A lysine on an exposed helix stands out on this face of the target, a metal-dependent transcriptional regulator from Bacillota. Its long, charged side chain lies beside a patch of valine, alanine and leucine, and in the starting model a 115-residue nanobody reached it from two loops. All structures and outcomes here were predicted by computer, and none was measured in a laboratory.

The target sequence was: MGKYTKAEEDYLEAIYMLGGADGGVQSVAVSVKLGVSKPAVNMATNDLAKKGLIEKQRYGDLTLTKEGRAVAEEVYARHTLLKQLLIYIGVSEETAENDCCKIEHTLSAETVEKLRGLKEKLGF

The starting nanobody, numbered sequentially rather than by an antibody scheme, was: QVQLQESGGGLVQAGGSLRLSCAVSGITSSNYYAYWYRQAPGKQRELVAIILSDGKIWYADSAKGRFTISRDNTKNTVYLQMDNLKPEDTAVYYCNAIYDPRSYWGQGTQVTVSS

Computed backbone of the complex, before any changes:
């Protein structure tokens, strides 16, 4: 989980969350979701494409490569785990979403794995 | 199971208005993204409007100032209010919901704007 920057992981996760496993994602949707300018999206996605993590299709559609999808799924799994744990302890959905986004990139792989184990023990 | 049902299409004179509805079933919260697309005969499907789960909204240039996307969480329904309609707005309009990470589509509703 430390191979890519927070920004790279955020873009890959956003593409995935916007339905990138089911088809192409418009770059404007990424701009709206992340609250960044269209030029910033273009720069970031060009860099991700150079790294083989996404492909840029005609008309601005973005698709995840096999490698890019694997990274996005791992980040998404971490996001989902943290959000579910926060909701389990009584945090509201909106607050849990905001908080998990803040912490999902800062935790060590060890901590994430221990939290995954905790969720399994709790049976939810 | 997630199902989307569009309604509200029909025939309208240029300058008129229509309100499209997209009833969403199978999702019990408002934590999905909603898109409206349209496709005219012989043309590529185009994105018209986005409303994200946090309320962020985007409109295509062709829709700005005339179309309004909204949602009513108590009815679990997404709307597209279309005002000052033009013949070039004639298309099948599709509702798309992203309940991350899965994408779901309605069957579409026909909008026809006569000159």
């Amino acid at each position: 989980m430390g191979k890519y920057t927070k920004a790279e992981e955020d873009y890959l996760e956003a593409i995935y969350m916007l339905g990138g496993a089911d088809g192409g994602v418009q770059s404007v949707a990424v701009s709206v979701k992340l609250g960044v300018s269209k030029p910033a999206v273009n720069m970031a996605t060009n860099d991700l494409a150079k790294k083989g993590l996404i492909e840029k299709q005609r008309y601005g559609d973005l698709t995840l490569t096999k490698e890019g999808r694997a990274v996005a799924e791992e980040v998404y799994a971490r996001h989902t785990l943290l959000k579910q744990l926060l909701i389990y302890i009584g945090v509201s959905e909106e607050t849990a979403e905001n908080d998990c986004c803040k912490i999902e990139h800062t935790l060590s792989a060890e901590t994430v794995e221990k939290l995954r184990g905790l969720k399994e023990k709790l049976g939810f | 199971q997630v199902q989307l049902q569009e309604s509200g299409g029909g025939l309208v004179q240029a300058g008129g208005s229509l309100r499209l509805s997209c009833a969403v079933s199978g999702i019990t919260s408002s934590n999905y993204y909603a898109y409206w697309y349209r496709q005219a005969p012989g043309k590529q499907r185009e994105l018209v409007a986005i409303i994200l789960s946090d309320g962020k909204i985007w409109y295509a240039d062709s829709a700005k100032g005339r179309f309004t996307i909204s949602r009513d969480n108590t009815k679990n329904t997404v709307y597209l209010q279309m005002d000052n309609l033009k013949p070039e707005d004639t298309a099948v309009y599709y509702c798309n919901a992203i309940y991350d990470p899965r994408s779901y589509w309605g069957q579409g509703t026909q909008v026809t704007v006569s000159s």

That lysine was Lys33. The nanobody's CDR2 covered it along with the target's Val28, Ala29 and Val32, while CDR1 reached Leu18, Lys33 and Glu93. CDR3 lay against the target's Tyr16, Met17, Leu18, Asp22 and Tyr76. Each candidate was built from, and compared with, the best design so far, called the template.

The first candidate combined K56N and W58Y in CDR2 with R102S in CDR3, and was a much poorer predicted binder. In the template, Lys56 and Trp58 had rested on the target's Val32, and Arg102 had formed a salt bridge with its Asp22. The replacements shortened all three side chains and removed two positive charges. No reliable pose emerged, so the loss could not be assigned to any one of them.

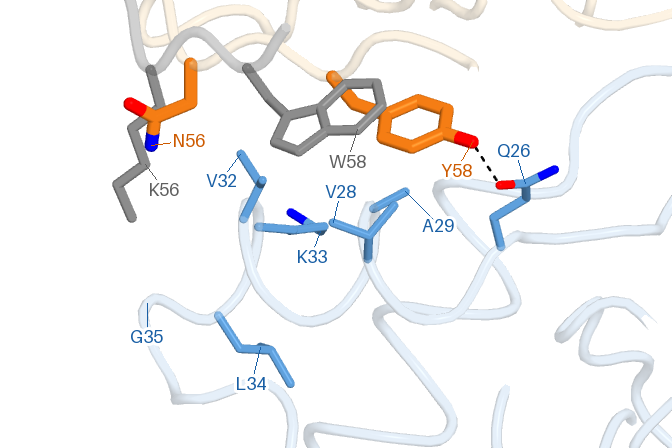
W58Y and K56N near the target's Val28, Val32 and Lys33, with old side chains in gray, new ones in orange and target residues in blue. In every panel, a dashed line is a polar contact in that particular model; some don't hold up in repeat predictions, and the text doesn't count them.

With K56E alone, predicted binding was much weaker. The binder's Lys56 had lain against the target's Val32 and hydrogen-bonded to the backbone of Lys33. Glutamate made no lasting contact, and the nearby binder residue Leu52 lost its hold on Lys33. Backbone carbonyls at the end of a helix welcome a hydrogen-bond donor, so a carboxylate was probably ill suited to this spot.

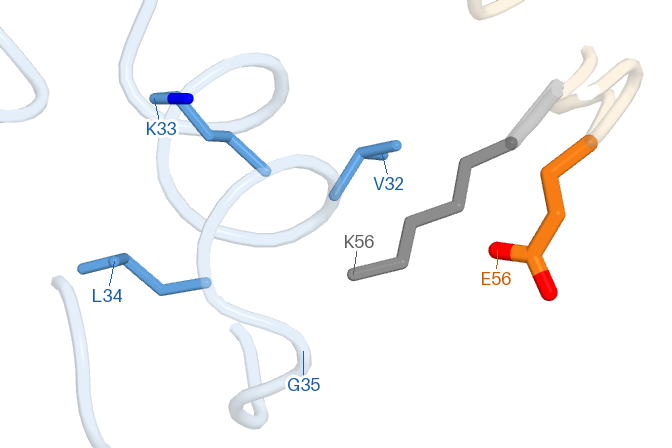
K56E beside the target's Val32, Lys33, Leu34 and Gly35.

The CDR3 replacement S103Q left predicted binding about the same. Serine had touched the target's Asp22 and bonded to it through the binder's main chain. Glutamine kept both interactions and also reached the backbone of the target's Gly19, but the added hydrogen bond brought no clear benefit. The template was unchanged.

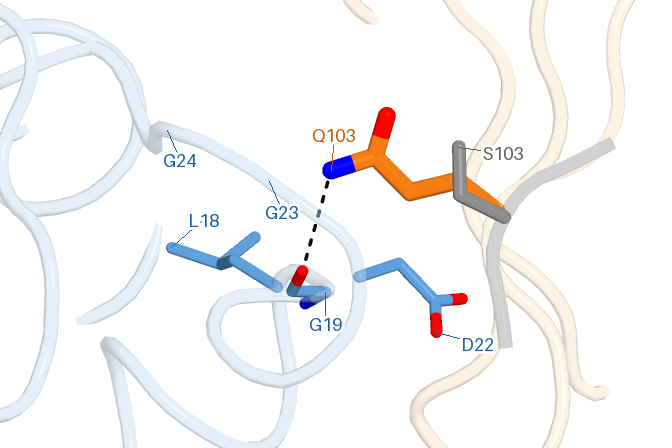
S103Q beside the target's Gly19, Asp22, Gly23 and Gly24.

P101L, also in CDR3, came out ahead in the prediction. Leucine lay against the target's Tyr16 and Tyr76, just as proline had. Elsewhere, the binder's Asp100 lost its contact with Met17 and a hydrogen bond to Tyr76, and Arg102 lost its salt bridge to Asp22. The contacts therefore did not explain the gain, although a larger, more flexible nonpolar side chain may have fitted the tyrosine rings better. This candidate became the template.

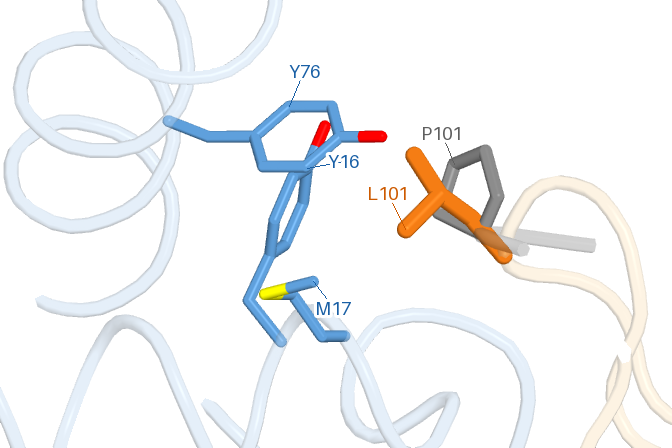
P101L with the target's Tyr16, Met17 and Tyr76.

Three CDR1 replacements, S30V, Y33I and Y35W, together gave a much poorer predicted binder. The binder's Ser30 had made no regular contact, but Tyr33 had touched the target's Leu18 and hydrogen-bonded to Lys33, while Tyr35 had covered Ala29. The candidate could not be placed on the target with confidence. Isoleucine has neither tyrosine's ring nor its hydroxyl, which offered one possible cause among the three changes.

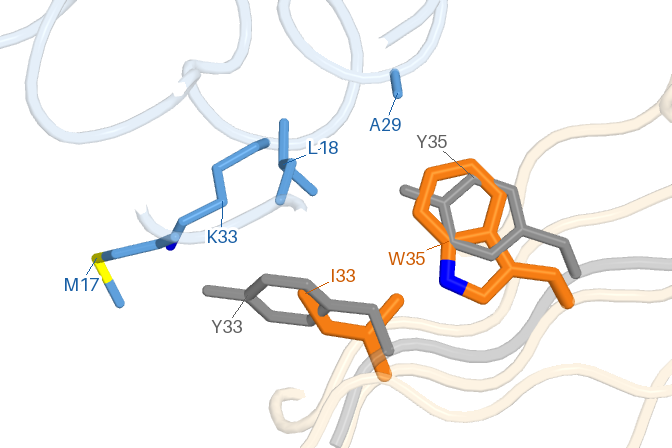
Y33I and Y35W near the target's Met17, Leu18, Ala29 and Lys33.

The next candidate joined N31H and Y32W in CDR1 to S103Q, and its predicted binding was stronger. The binder's Asn31 had only grazed the target's Lys83, Glu93 and Glu97, whereas histidine settled against Glu97. Neither tyrosine nor tryptophan at binder position 32 made steady contact. Gln103 kept the main-chain bond to the target's Asp22 and added hydrogen bonds to the backbone of Gly19, Gly23 and Gly24, where the absence of side chains leaves the main chain accessible to an amide. Because S103Q had been neutral alone on an earlier template, the gain could be credited only to the combination. All three replacements were carried forward.

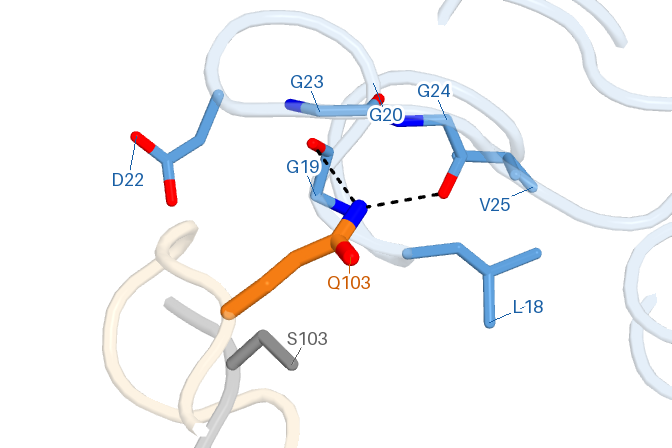
S103Q against the target's stretch from Leu18 to Val25, including Gly19, Gly23 and Gly24.

Y35Q in CDR1, with I98P and L101F in CDR3, came out far behind in the prediction. Gln35 scarcely reached the target's Ala29, which tyrosine had covered. Pro98 still touched the target's Leu18, and Phe101 added Met17 to the two tyrosines that leucine had contacted. The binder gained a few other contacts, but its Lys56 came away from Val32 and Lys33. The loss of the ring at position 35, or a loop stiffened by proline, may have shifted the whole nanobody.

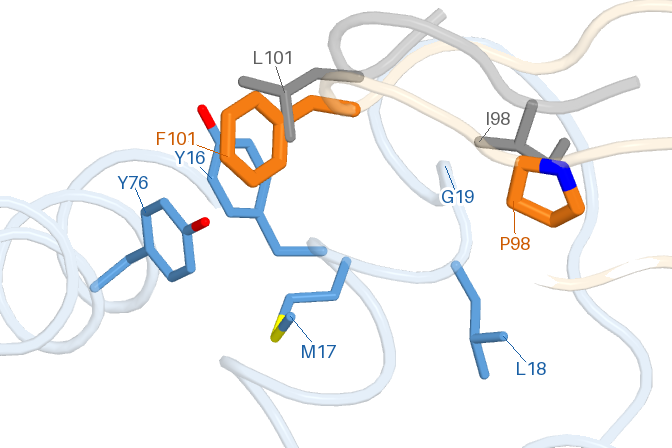
L101F and I98P with the target's Tyr16, Met17, Leu18 and Tyr76.

Y33H, in CDR1, was level with the template in the prediction and was not adopted. Histidine kept tyrosine's contact with the target's Leu18 but gave up the hydrogen bond to Lys33. That bond was apparently dispensable, at least while a ring remained against the leucine.

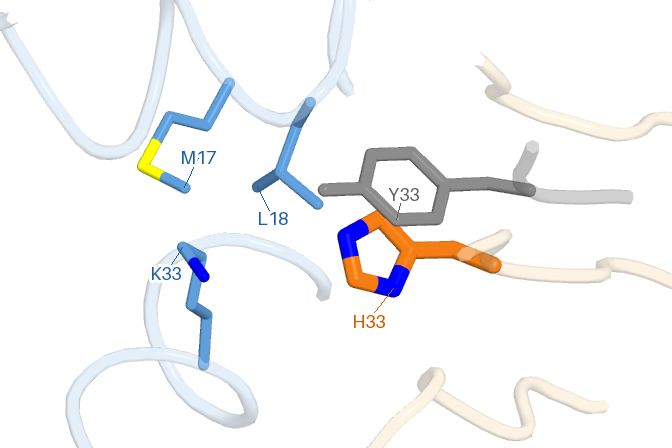
Y33H with the target's Met17, Leu18 and Lys33.

A candidate carrying H31P, Y35W and K56Q showed no clear change in predicted binding. Pro31 took over histidine's contact with the target's Glu97, and Trp35 covered Ala29 as tyrosine had. Gln56 stayed on the target's Val32 and bonded to that residue's backbone instead of to Lys33's, while the binder's Ser30 gained hydrogen bonds to Lys83 and Glu93. Opposing effects might have cancelled, but the result suggested that a neutral donor could serve at position 56, and that Y35W alone was unlikely to explain the earlier CDR1 loss. The template was retained.

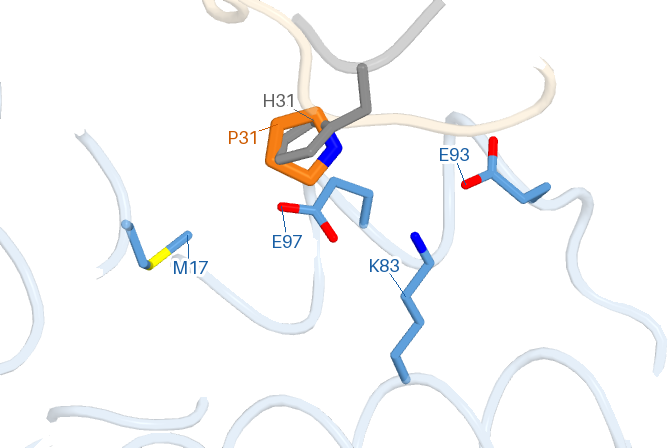
H31P near the target's Lys83, Glu93 and Glu97.

The CDR2 replacement L52I made a poorer predicted binder. Both isomers touched the target's Val32 and Lys33, so the contacts gave no explanation. Isoleucine branches closer to the backbone than leucine does, and may have sat less comfortably against the helix.

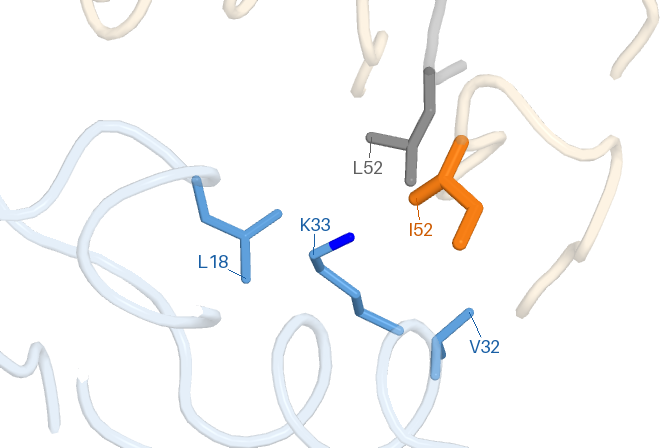
L52I with the target's Leu18, Val32 and Lys33.

Predicted binding was much weaker after I50T, another CDR2 replacement. Isoleucine had lain on the target's Val28 and Ala29. Threonine left both and touched Val32 instead, while the binder's Leu101 picked up a contact with Met17. A shorter side chain bearing a hydroxyl probably covered this nonpolar patch poorly.

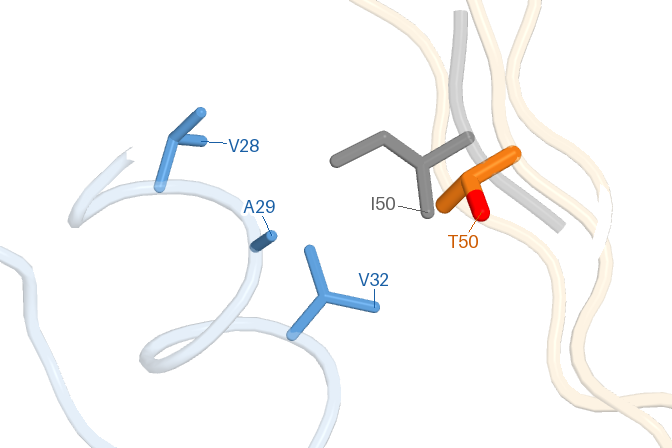
I50T facing the target's Val28, Ala29 and Val32.

S29K, L52W and Q103Y, one in each CDR, put the next candidate far behind in the prediction. In the template, Ser29 had hydrogen-bonded to the target's Glu93, Leu52 had lain on Val32 and Lys33, and Gln103 had bonded to the glycine-rich loop. No dependable pose was found. Every replacement added bulk at an existing contact, so crowding was plausible, though its source could not be singled out.

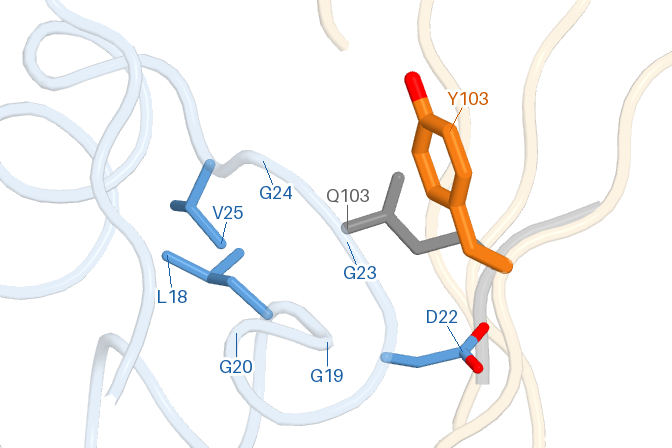
Q103Y, laid onto the template's pose, beside the target's Gly19, Asp22, Gly23 and Gly24.

Y35D, in CDR1, produced a much poorer predicted binder. Tyrosine had covered the target's Ala29, and aspartate made no steady contact at all. The likely cost was twofold: an alanine methyl group lost its cover, and a charge was placed near a nonpolar surface. The result agreed with the earlier candidates, in which tryptophan had kept this contact and glutamine had nearly lost it.

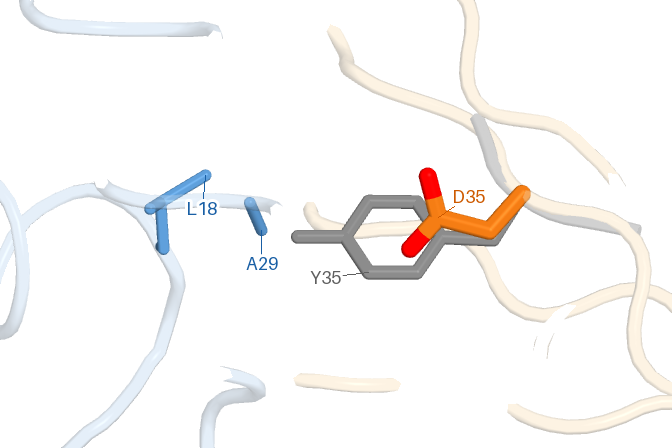
Y35D near the target's Leu18 and Ala29.

With H31I, also in CDR1, predicted binding was stronger. Histidine had rested against the target's Glu97, and isoleucine reached both Glu93 and Glu97. A nonpolar residue may seem an odd partner for two acids, but glutamate has methylene groups behind its charged tip, and isoleucine may have fitted against these. The candidate became the new template.

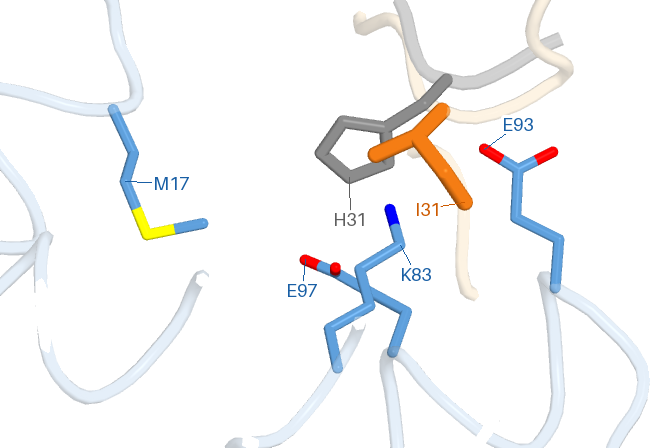
H31I with the target's Lys83, Glu93 and Glu97.

The CDR3 replacement Q103E came out behind in the prediction. Glutamine's hydrogen bonds to the glycine-rich loop disappeared, and glutamate only brushed the target's Gly23. Binder residues Tyr33, Tyr35 and Ile98 found new contacts around Met17, Leu18 and Gly19, but Tyr35 left Ala29 and Arg102 left Asp22. Glutamate has nearly the shape of glutamine, yet its side chain cannot donate to backbone carbonyls, and the target's Asp22 may have repelled it. Since serine had been acceptable here, the charge was perhaps the greater problem.

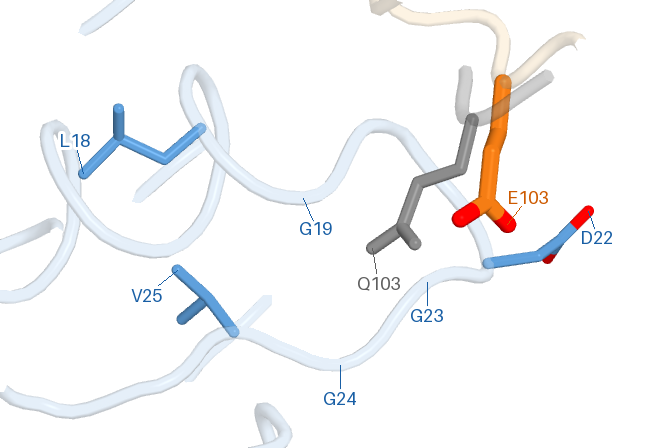
Q103E beside the target's Gly19, Asp22, Gly23 and Gly24.

Y35K, L52F and L101W, spread over the three CDRs, together gave weaker predicted binding. The binder's Lys35 left the target's Ala29 and only skimmed Gly24 and Gln26. Phe52 kept leucine's partners and extended to Leu18 and Ala29. Trp101 hydrogen-bonded to the target's Tyr16 and reached Ala21 and Arg69, but left Tyr76. Broader contact thus did not ensure a better prediction, although the three effects could not be separated.

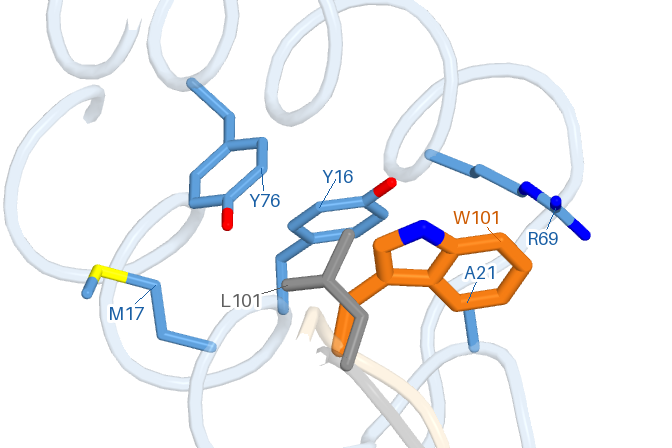
L101W among the target's Tyr16, Ala21, Arg69 and Tyr76.

I50R, in CDR2, made a much poorer predicted binder. The isoleucine that had covered the target's Val28 and Ala29 gave way to a long, charged side chain, and the model found no convincing pose. Taken with I50T, this suggested that the patch needed a nonpolar partner of about isoleucine's size.

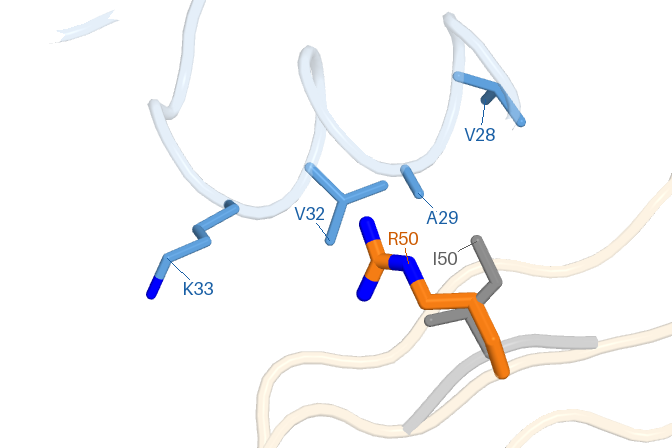
I50R, laid onto the template's pose, near the target's Val28, Ala29, Val32 and Lys33.

The best design overall was the template established by H31I, which differed from the start by N31I, Y32W, P101L and S103Q. It was a much better predicted binder than the starting nanobody, and its interface was modelled with confidence.

Its sequence was: QVQLQESGGGLVQAGGSLRLSCAVSGITSSIWYAYWYRQAPGKQRELVAIILSDGKIWYADSAKGRFTISRDNTKNTVYLQMDNLKPEDTAVYYCNAIYDLRQYWGQGTQVTVSS

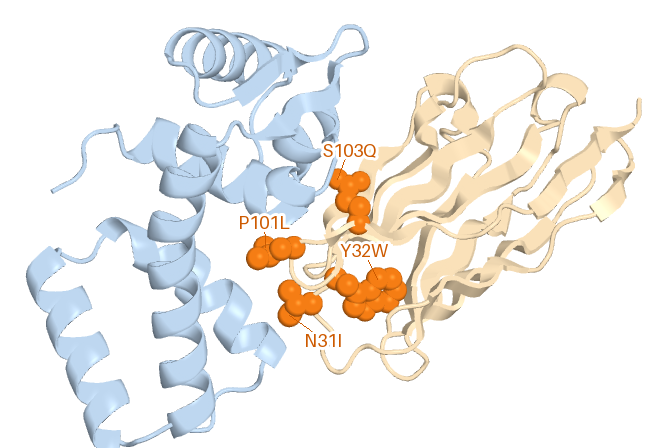
The whole final complex, with the target in pale blue, the binder in pale orange and the side chains that differ from the start as orange spheres.

The predictions favored, above all, a binder that kept the target's helix from Val28 to Lys33 covered. This meant isoleucine at binder position 50, leucine at 52, an aromatic ring at 35, and a long hydrogen-bond donor at 56, such as lysine or perhaps glutamine. The binder's Trp58 also lay on this helix, though it was never varied alone. At binder position 33, either tyrosine or histidine served against the target's Leu18.

The isolated gains came from aliphatic side chains outside that core: Leu101 against the target's Tyr16 and Tyr76, and Ile31 against Glu93 and Glu97. The target's glycine-rich loop accepted a neutral polar residue at binder position 103, with glutamine in the best design. The predictions disfavored acids at binder positions 35, 56 and 103, polar or charged residues at 50, and isoleucine's early branch at 52. Additional contacts were not enough by themselves, and a close fit to the target's nonpolar surfaces appeared to matter more.